Scientist: The surface this binder covers is a patch of helices and adjoining loops on a HEPN domain-containing protein from Segatella. The binder is an antibody Fv.

The target sequence is MKNGYVETAANRLYYAAYYAVSALLISYKYEASTHNGVIQMFGKVFLRNNIIDKKYGKTFNQLFSLRLTGDYEDRHILDMETEVLPLVEPAKELIDLVSEMAKKQLKELTL

The starting design is VH: EVQLQQSGAELVKPGASVKLSCTASGFTITDYHMHWVKQRPEKGLEWIGRIHPENGNIKYDPKFQDKATITADTSSNTAYLQLSSLTSEDTAVYYCAGDDDLGMKYWGQGTTLTVSS VL: DIQMTQSPASLSASVGETVTITCRASGNIGNKLAWYQQKQGKSPQLLVYNADLLADGVPSRFSGSGSGTQYSLKINSLQPEDFGSYYCQHYYSGSFTFGGGTKLEIK

Computed backbone of the complex, before any changes:
């Protein structure tokens, strides 16, 4: 069975989103270098101010939860069809949105 | 429930070394920076340093560069502070704190270190 | 390294009064400043981060302000539970430096 494949896929999906959100925060001059810090600052800066739709915060939190299971969870086996695959398209939408916003913001900083 | 549980009070002789521990529950230290802070009554709060447990990066205040060694064990969810060549100036309460880039939001209860002959 | 000068060192005020504590940095810290409260015999507690953002669960009578090198913590309508020590702390450029503290005594 390919349980390690499912957990690897979940982990990679999370880190793709994490790095995209981190880049957005950096482009707005926010320093976040911890997983929890990136999640919290994304919420406080972009979600609470309605700059980004709250559904993307839900997606990011769901991906974070899968990362905890995939990295060191010893008792929960991730299910590809019900837990990982349904997040693939929402994750791509999140990544595309925040990456485009970060590119726009970096142009304004002339960096 | 989030908690940082620190090791018990220490009474040690000058010149010795001591290792203090700080175990997290309710969160994993790899999602945080873990800080150590010294407090003597007349000096207020002094930052010693911090570790990023996921990547192992450590930063110290220059005053503590040769005094303190900060480590972490992610498998036990524990941060450590080792103090060497102890003197009476090291007598203080030592706090650990968890910081998720939004300030040091979780604090341990403190460990009292007494350095005495 | 950036030094933090916190004033006053001590302050007495009555319940219901408004007080302000200040911190001055020796160089621009880009709003990377936090405020902590420490009640006697207890661990510090975070009040404010990023100069003006209130930590979760902190009463709205606390507010932070400032930019550049000048920062303030304001406590409106003091309550008996507000007495204790207050510390500012910068975290600019990977360095973490506390101010000298302010002891707030309630008359």
């Amino acid at each position: 069975m390919k349980n390690g494949y499912v957990e690897t896929a979940a982990n990679r999906l999370y880190y793709a989103a994490y790095y995209a959100v981190s880049a957005l925060l950096i482009s707005y001059k926010y320093e976040a270098s911890t997983h929890n810090g990136v999640i919290q600052m994304f919420g406080k800066v972009f979600l609470r101010n309605n700059i980004i739709d709250k559904k993307y915060g839900k997606t990011f939190n769901q991906l974070f939860s899968l990362r905890l299971t995939g990295d060191y969870e010893d008792r929960h086996i991730l299910d590809m069809e019900t837990e990982v695959l349904p997040l693939v398209e929402p994750a791509k939408e999140l990544i595309d949105l925040v990456s485009e916003m970060a590119k726009k913001q970096l142009k304004e900083l002339t960096l | 429930e989030v908690q940082l549980q620190q090791s018990g009070a220490e009474l040690v002789k000058p010149g010795a070394s001591v290792k203090l521990s700080c175990t997290a529950s309710g969160f994993t230290i790899t999602d945080y920076h873990m800080h150590w802070v010294k407090q003597r009554p007349e000096k207020g709060l002094e930052w010693i340093g911090r570790i990023h447990p996921e990547n192992g990066n450590i930063k110290y205040d220059p005053k503590f560069q040769d005094k303190a060694t900060i480590t972490a064990d992610t498998s036990s969810n524990t941060a450590y502070l080792q103090l060497s060549s102890l003197t009476s100036e090291d007598t203080a309460v030592y706090y650990c704190a968890g910081d998720d880039d939004l300030g040091m939001k979780y604090w341990g209860q403190g460990t009292t270190l007494t350095v005495s002959s | 390294d950036i030094q933090m000068t916190q004033s006053p060192a001590s302050l007495s005020a009555s319940v219901g009064e408004t007080v302000t504590i200040t911190c001055r940095a020796s160089g621009n810290i880009g709003n990377k400043l936090a405020w902590y409260q420490q009640k006697q015999g207890k661990s510090p507690q975070l009040l404010v981060y990023n100069a003006d953002l209130l930590a979760d669960g902190v009463p709205s009578r606390f507010s932070g302000s400032g930019s550049g090198t000048q920062y303030s913590l304001k406590i409106n309508s003091l309550q008996p539970e507000d007495f204790g020590s207050y510390y500012c702390q910068h975290y600019y450029s990977g360095s973490f430096t506390f101010g000298g503290g302010t002891k707030l005594e309630i008359k």

Colleague: Every structure and binding effect we discuss is computed, not measured. H: and L: mark the antibody's heavy and light chains, numbered sequentially, and unprefixed residues are the target's. The incumbent is the best design so far.

Scientist: What does H:D100E + L:N50I do? H:Asp100, in CDR-H3, hydrogen-bonds to Asn36, packs against it and shares a backbone hydrogen bond with Gly37. L:Asn50, in CDR-L2, grazes Tyr30.

Colleague: Predicted affinity decreases, and no reliable pose emerges. The longer glutamate may fit poorly against Asn36, but either mutation could be responsible.

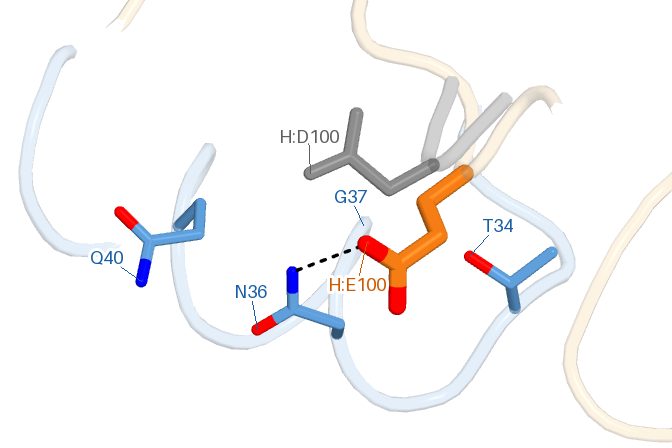
H:D100E near target Asn36 and Gly37, with the old side chain gray, the new one orange and target residues blue. In every panel, a dashed line is a polar contact in that particular model; only those that persist from model to model count as bonds in the text.

Scientist: And H:D101S? H:Asp101 lies against Ala32, Ser33, Thr34 and Gly37, hydrogen-bonding to both side chain and backbone of Ser33 and Thr34.

Colleague: That is predicted to weaken binding greatly, leaving the pose uncertain. Serine probably lacks the reach and the paired oxygens to hold that network together.

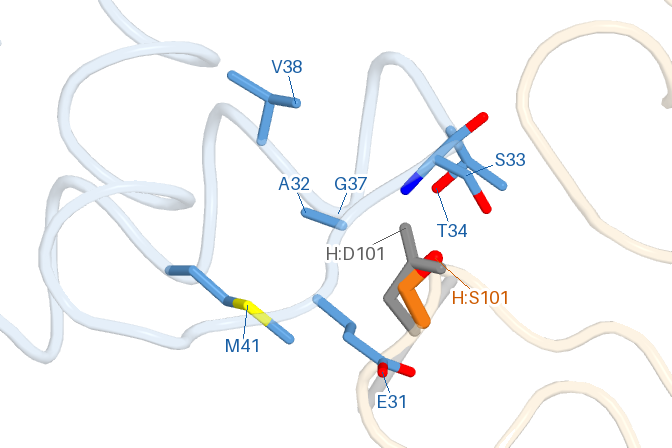
H:D101S laid onto the earlier pose, near Ser33 and Thr34.

Scientist: What about H:D31N, in CDR-H1? The aspartate rests on His35 and Phe64 and forms a salt bridge with Arg67.

Colleague: Predicted affinity increases, making this the incumbent. H:Asn31 keeps the packing, hydrogen-bonds to Arg67 and gains a backbone hydrogen bond with Asn36, though L:Tyr49 stops packing on Lys44. A neutral group of similar size may let the loop settle better.

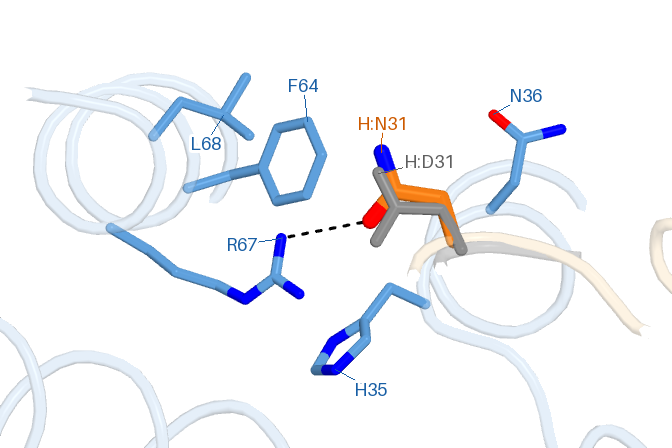
H:D31N near His35, Asn36, Phe64 and Arg67.

Scientist: Then H:N31Q + H:E54P? H:Asn31 makes those contacts, while H:Glu54, in CDR-H2, hydrogen-bonds to Tyr15 and His35, packs on His35 and pairs with Arg67's charge.

Colleague: Predicted affinity decreases sharply, with no dependable pose. Proline cannot make glutamate's polar contacts and glutamine may be too long, but their effects are inseparable here.

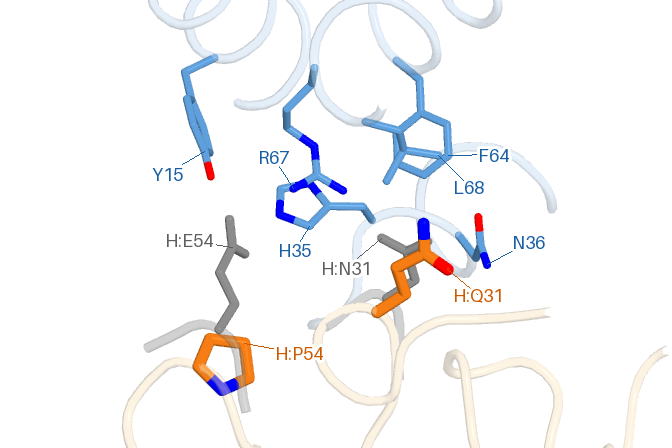
H:N31Q + H:E54P near Tyr15, His35 and Arg67.

Scientist: How does H:N31R fare, replacing the asparagine that touches His35, Asn36, Phe64 and Arg67?

Colleague: It is predicted to weaken binding severely, and the antibody's placement becomes unclear. A long, positive side chain plausibly crowds the site and repels Arg67.

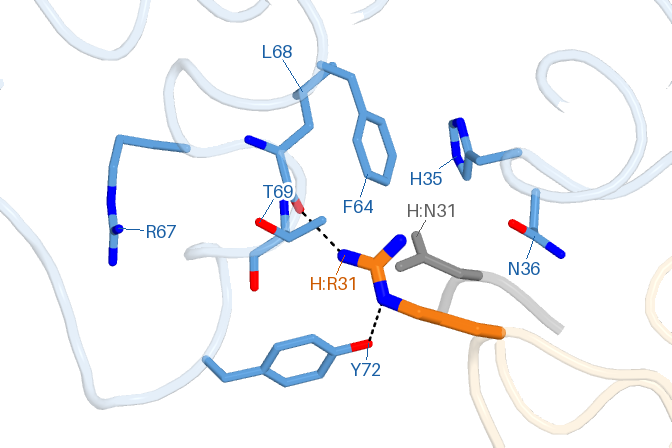
H:N31R near His35, Phe64 and Arg67.

Scientist: Consider H:H33Y + H:L102M. H:His33, in CDR-H1, hydrogen-bonds to Ser33 and leans on Thr34. H:Leu102, in CDR-H3, packs against Gln40, Met41 and Lys44.

Colleague: The pair is predicted to strengthen binding and becomes the incumbent. Both new residues keep their predecessors' contacts, so these don't explain the gain. A larger ring or a more flexible hydrophobic chain might fit more snugly.

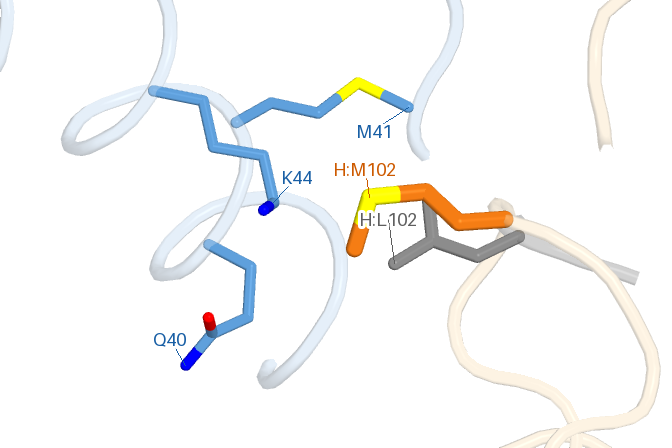
H:L102M near Gln40, Met41 and Lys44.

Scientist: What of H:P53L + L:Y49F? H:Pro53, in CDR-H2, has no lasting target contact, and the framework residue L:Tyr49 only brushes Lys44.

Colleague: There is a large decrease in predicted affinity, and no trustworthy pose. Lost contacts hardly account for it. Perhaps the proline shapes the loop for H:His52, which bonds to Ser33's backbone, and for H:Glu54, though the tyrosine's hydroxyl could matter too.

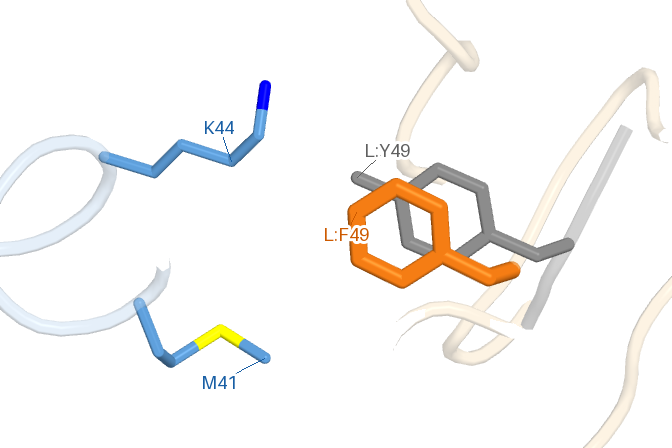
L:Y49F near Met41 and Lys44.

Scientist: And H:T28R + H:D99E? H:Thr28, in CDR-H1, makes no persistent target contact, and H:Asp99, in CDR-H3, just grazes Thr34.

Colleague: Predicted affinity increases, so both carry forward in the new incumbent. H:Arg28 still has no stable target contact and H:Glu99 only skims Thr34, leaving the improvement unexplained.

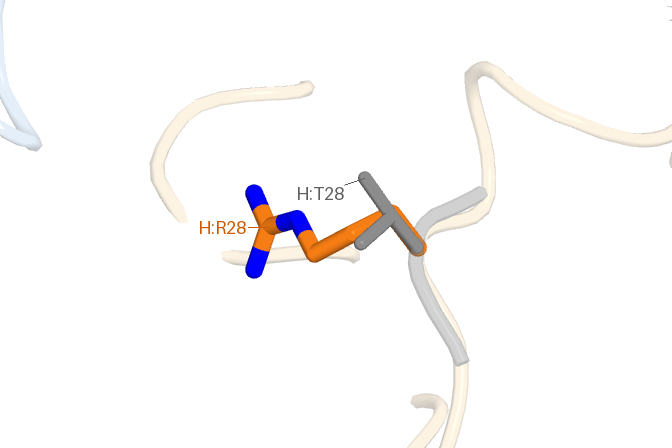
H:T28R, with no target residue close enough to draw.

Scientist: What happens with H:Y32T + H:D100L? H:Tyr32, in CDR-H1, and H:Asp100 each hydrogen-bond to Asn36 and pack against it.

Colleague: Together they are predicted to weaken binding substantially, and the pose is unresolved. Threonine is much shorter than tyrosine and leucine's side chain cannot hydrogen-bond, so Asn36 may lose both partners.

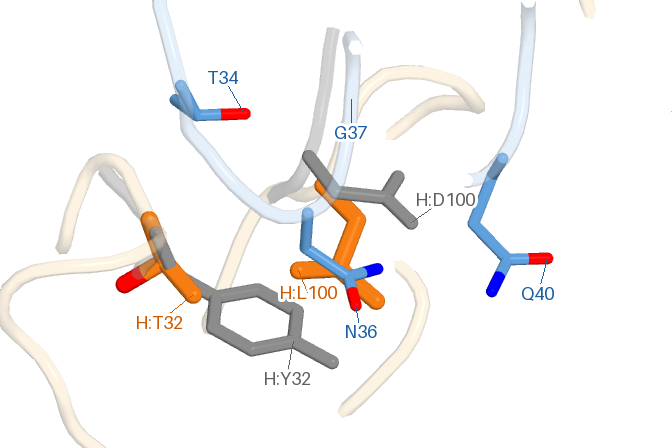
H:Y32T + H:D100L laid onto the earlier pose, near Asn36 and Gly37.

Scientist: How about H:N31E + H:E54P? H:Asn31 contacts His35, Asn36, Phe64 and Arg67, and H:Glu54 engages Tyr15 and His35.

Colleague: Predicted affinity decreases steeply, without a credible pose. Both designs containing this proline fare poorly, but both also lengthen the side chain at H:31, so the cause stays ambiguous.

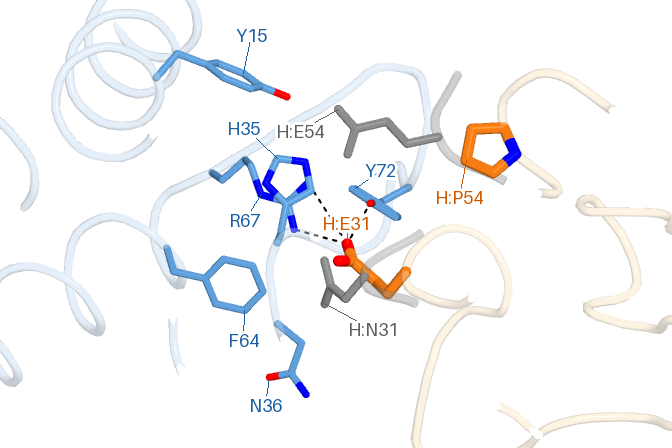
H:N31E + H:E54P near Tyr15, His35 and Arg67.

Scientist: Take H:E99Q + H:D101R. H:Glu99 lightly touches Thr34, while H:Asp101 holds its network with Ser33 and Thr34.

Colleague: This design is predicted to weaken binding greatly and has no settled pose. Arginine is bulky and donates hydrogen bonds where aspartate accepts them. That makes it the likelier cause, although the glutamine may contribute.

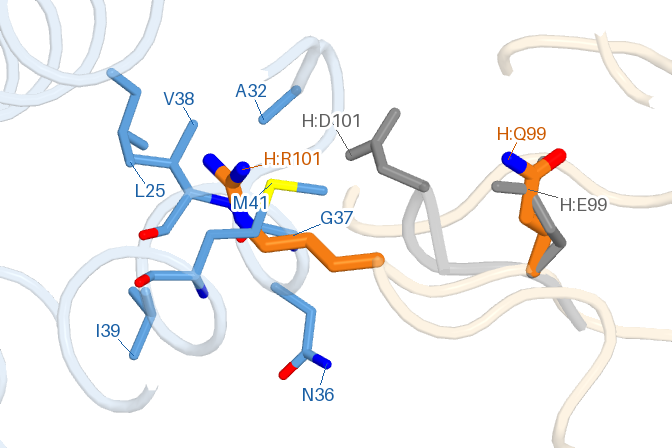
H:E99Q + H:D101R laid onto the earlier pose, near Ala32, Gly37 and Val38.

Scientist: And H:D100Y, replacing the aspartate that bonds to and rests against Asn36?

Colleague: A steep decrease in predicted affinity follows, with the pose in doubt. This isolates the position. Together with the glutamate and leucine designs, it suggests a preference for a short polar side chain.

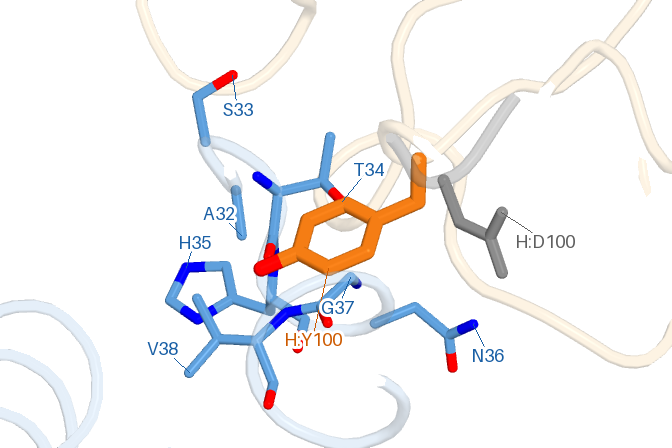
H:D100Y laid onto the earlier pose, near Thr34, Asn36 and Gly37.

Scientist: What does L:D56E do? L:Asp56, in CDR-L2, forms a salt bridge with Lys44.

Colleague: Predicted affinity is essentially unchanged, and the incumbent stays. The glutamate makes no consistent target contact, while H:Tyr33 gains packing on Ser33. Either the bridge contributes little or that packing offsets its loss.

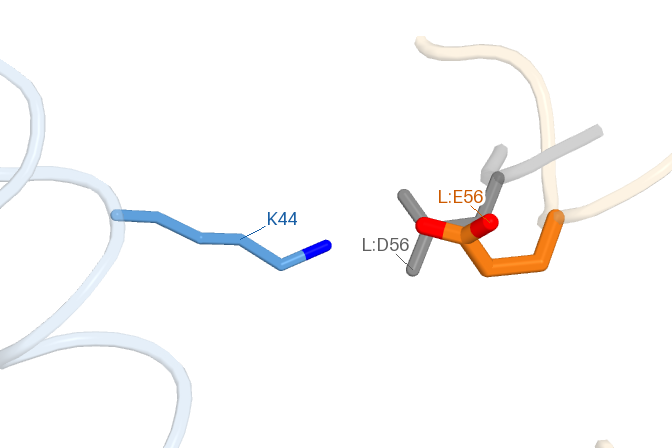
L:D56E near Lys44.

Scientist: What about H:D101N + L:Y49H? H:Asp101 grips Ser33 and Thr34, and L:Tyr49 has only a glancing contact with Lys44.

Colleague: They are predicted to weaken binding markedly, and no convincing pose appears. Asparagine keeps the size but loses the charge and swaps an acceptor for a donor. The site may need a carboxylate, though the histidine clouds that inference.

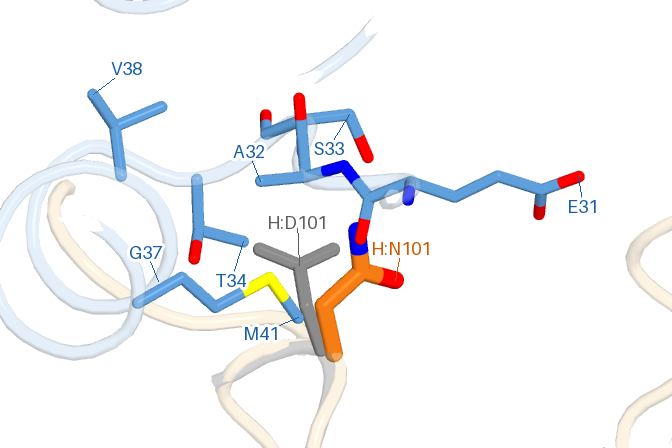
H:D101N laid onto the earlier pose, near Ser33 and Thr34.

Scientist: And H:M102V? The methionine lies across Gln40, Met41 and Lys44.

Colleague: Predicted affinity decreases. Valine only brushes Met41, and a new hydrogen bond from L:Tyr49 to Lys44 does not make up the difference. Valine seems too short for a surface that leucine and methionine both span.

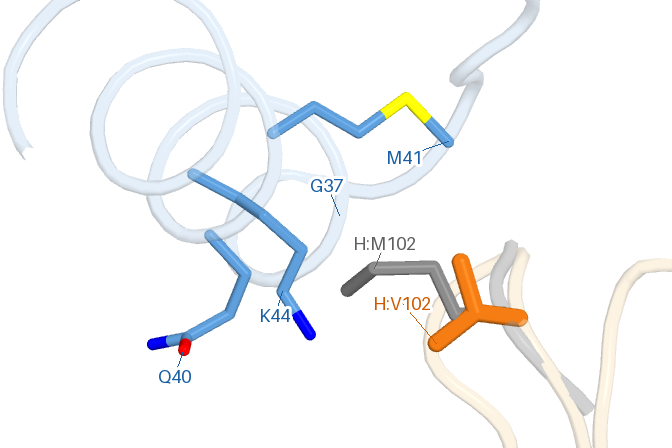
H:M102V near Gln40, Met41 and Lys44.

Scientist: Which design comes out best overall?

Colleague: The one carrying H:T28R + H:D31N + H:H33Y + H:D99E + H:L102M. Its predicted affinity is far above the start's, with moderate confidence in the modelled interface.

Its sequence is VH: EVQLQQSGAELVKPGASVKLSCTASGFRITNYYMHWVKQRPEKGLEWIGRIHPENGNIKYDPKFQDKATITADTSSNTAYLQLSSLTSEDTAVYYCAGEDDMGMKYWGQGTTLTVSS VL: DIQMTQSPASLSASVGETVTITCRASGNIGNKLAWYQQKQGKSPQLLVYNADLLADGVPSRFSGSGSGTQYSLKINSLQPEDFGSYYCQHYYSGSFTFGGGTKLEIK

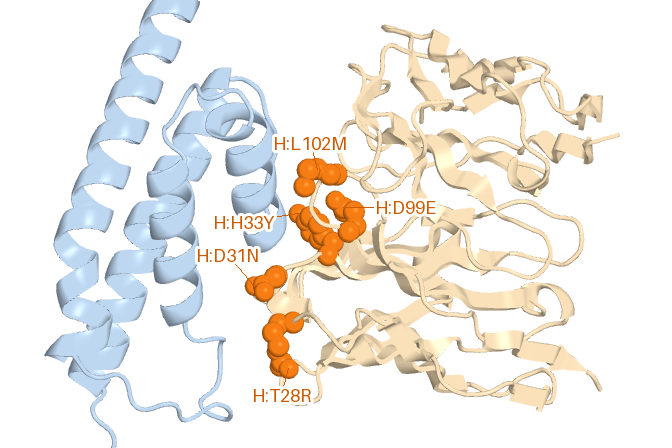
The whole final complex, with the target pale blue, the binder pale orange and side chains that differ from the start as orange spheres.

Scientist: So what does this target want from a binder?

Colleague: The predictions favor short polar side chains against the stretch from Ser33 to Gly37: aspartate at H:101 for Ser33 and Thr34, aspartate at H:100 for Asn36, and asparagine at H:31 beside His35, Phe64 and Arg67. At H:102 they favor a hydrophobic chain long enough to cover Gln40, Met41 and Lys44.

H:Tyr32, H:Tyr33, H:His52 and H:Glu54 supply further hydrogen bonds, though none is changed on its own. H:Arg28 and H:Glu99 help as a pair for unclear reasons, and L:56 tolerates either acidic residue.

The clearest things to avoid are arginine at H:31, tyrosine at H:100, serine at H:101 and valine at H:102. Paired mutations also suggest caution about replacing H:Pro53 or L:Tyr49, or putting proline at H:54.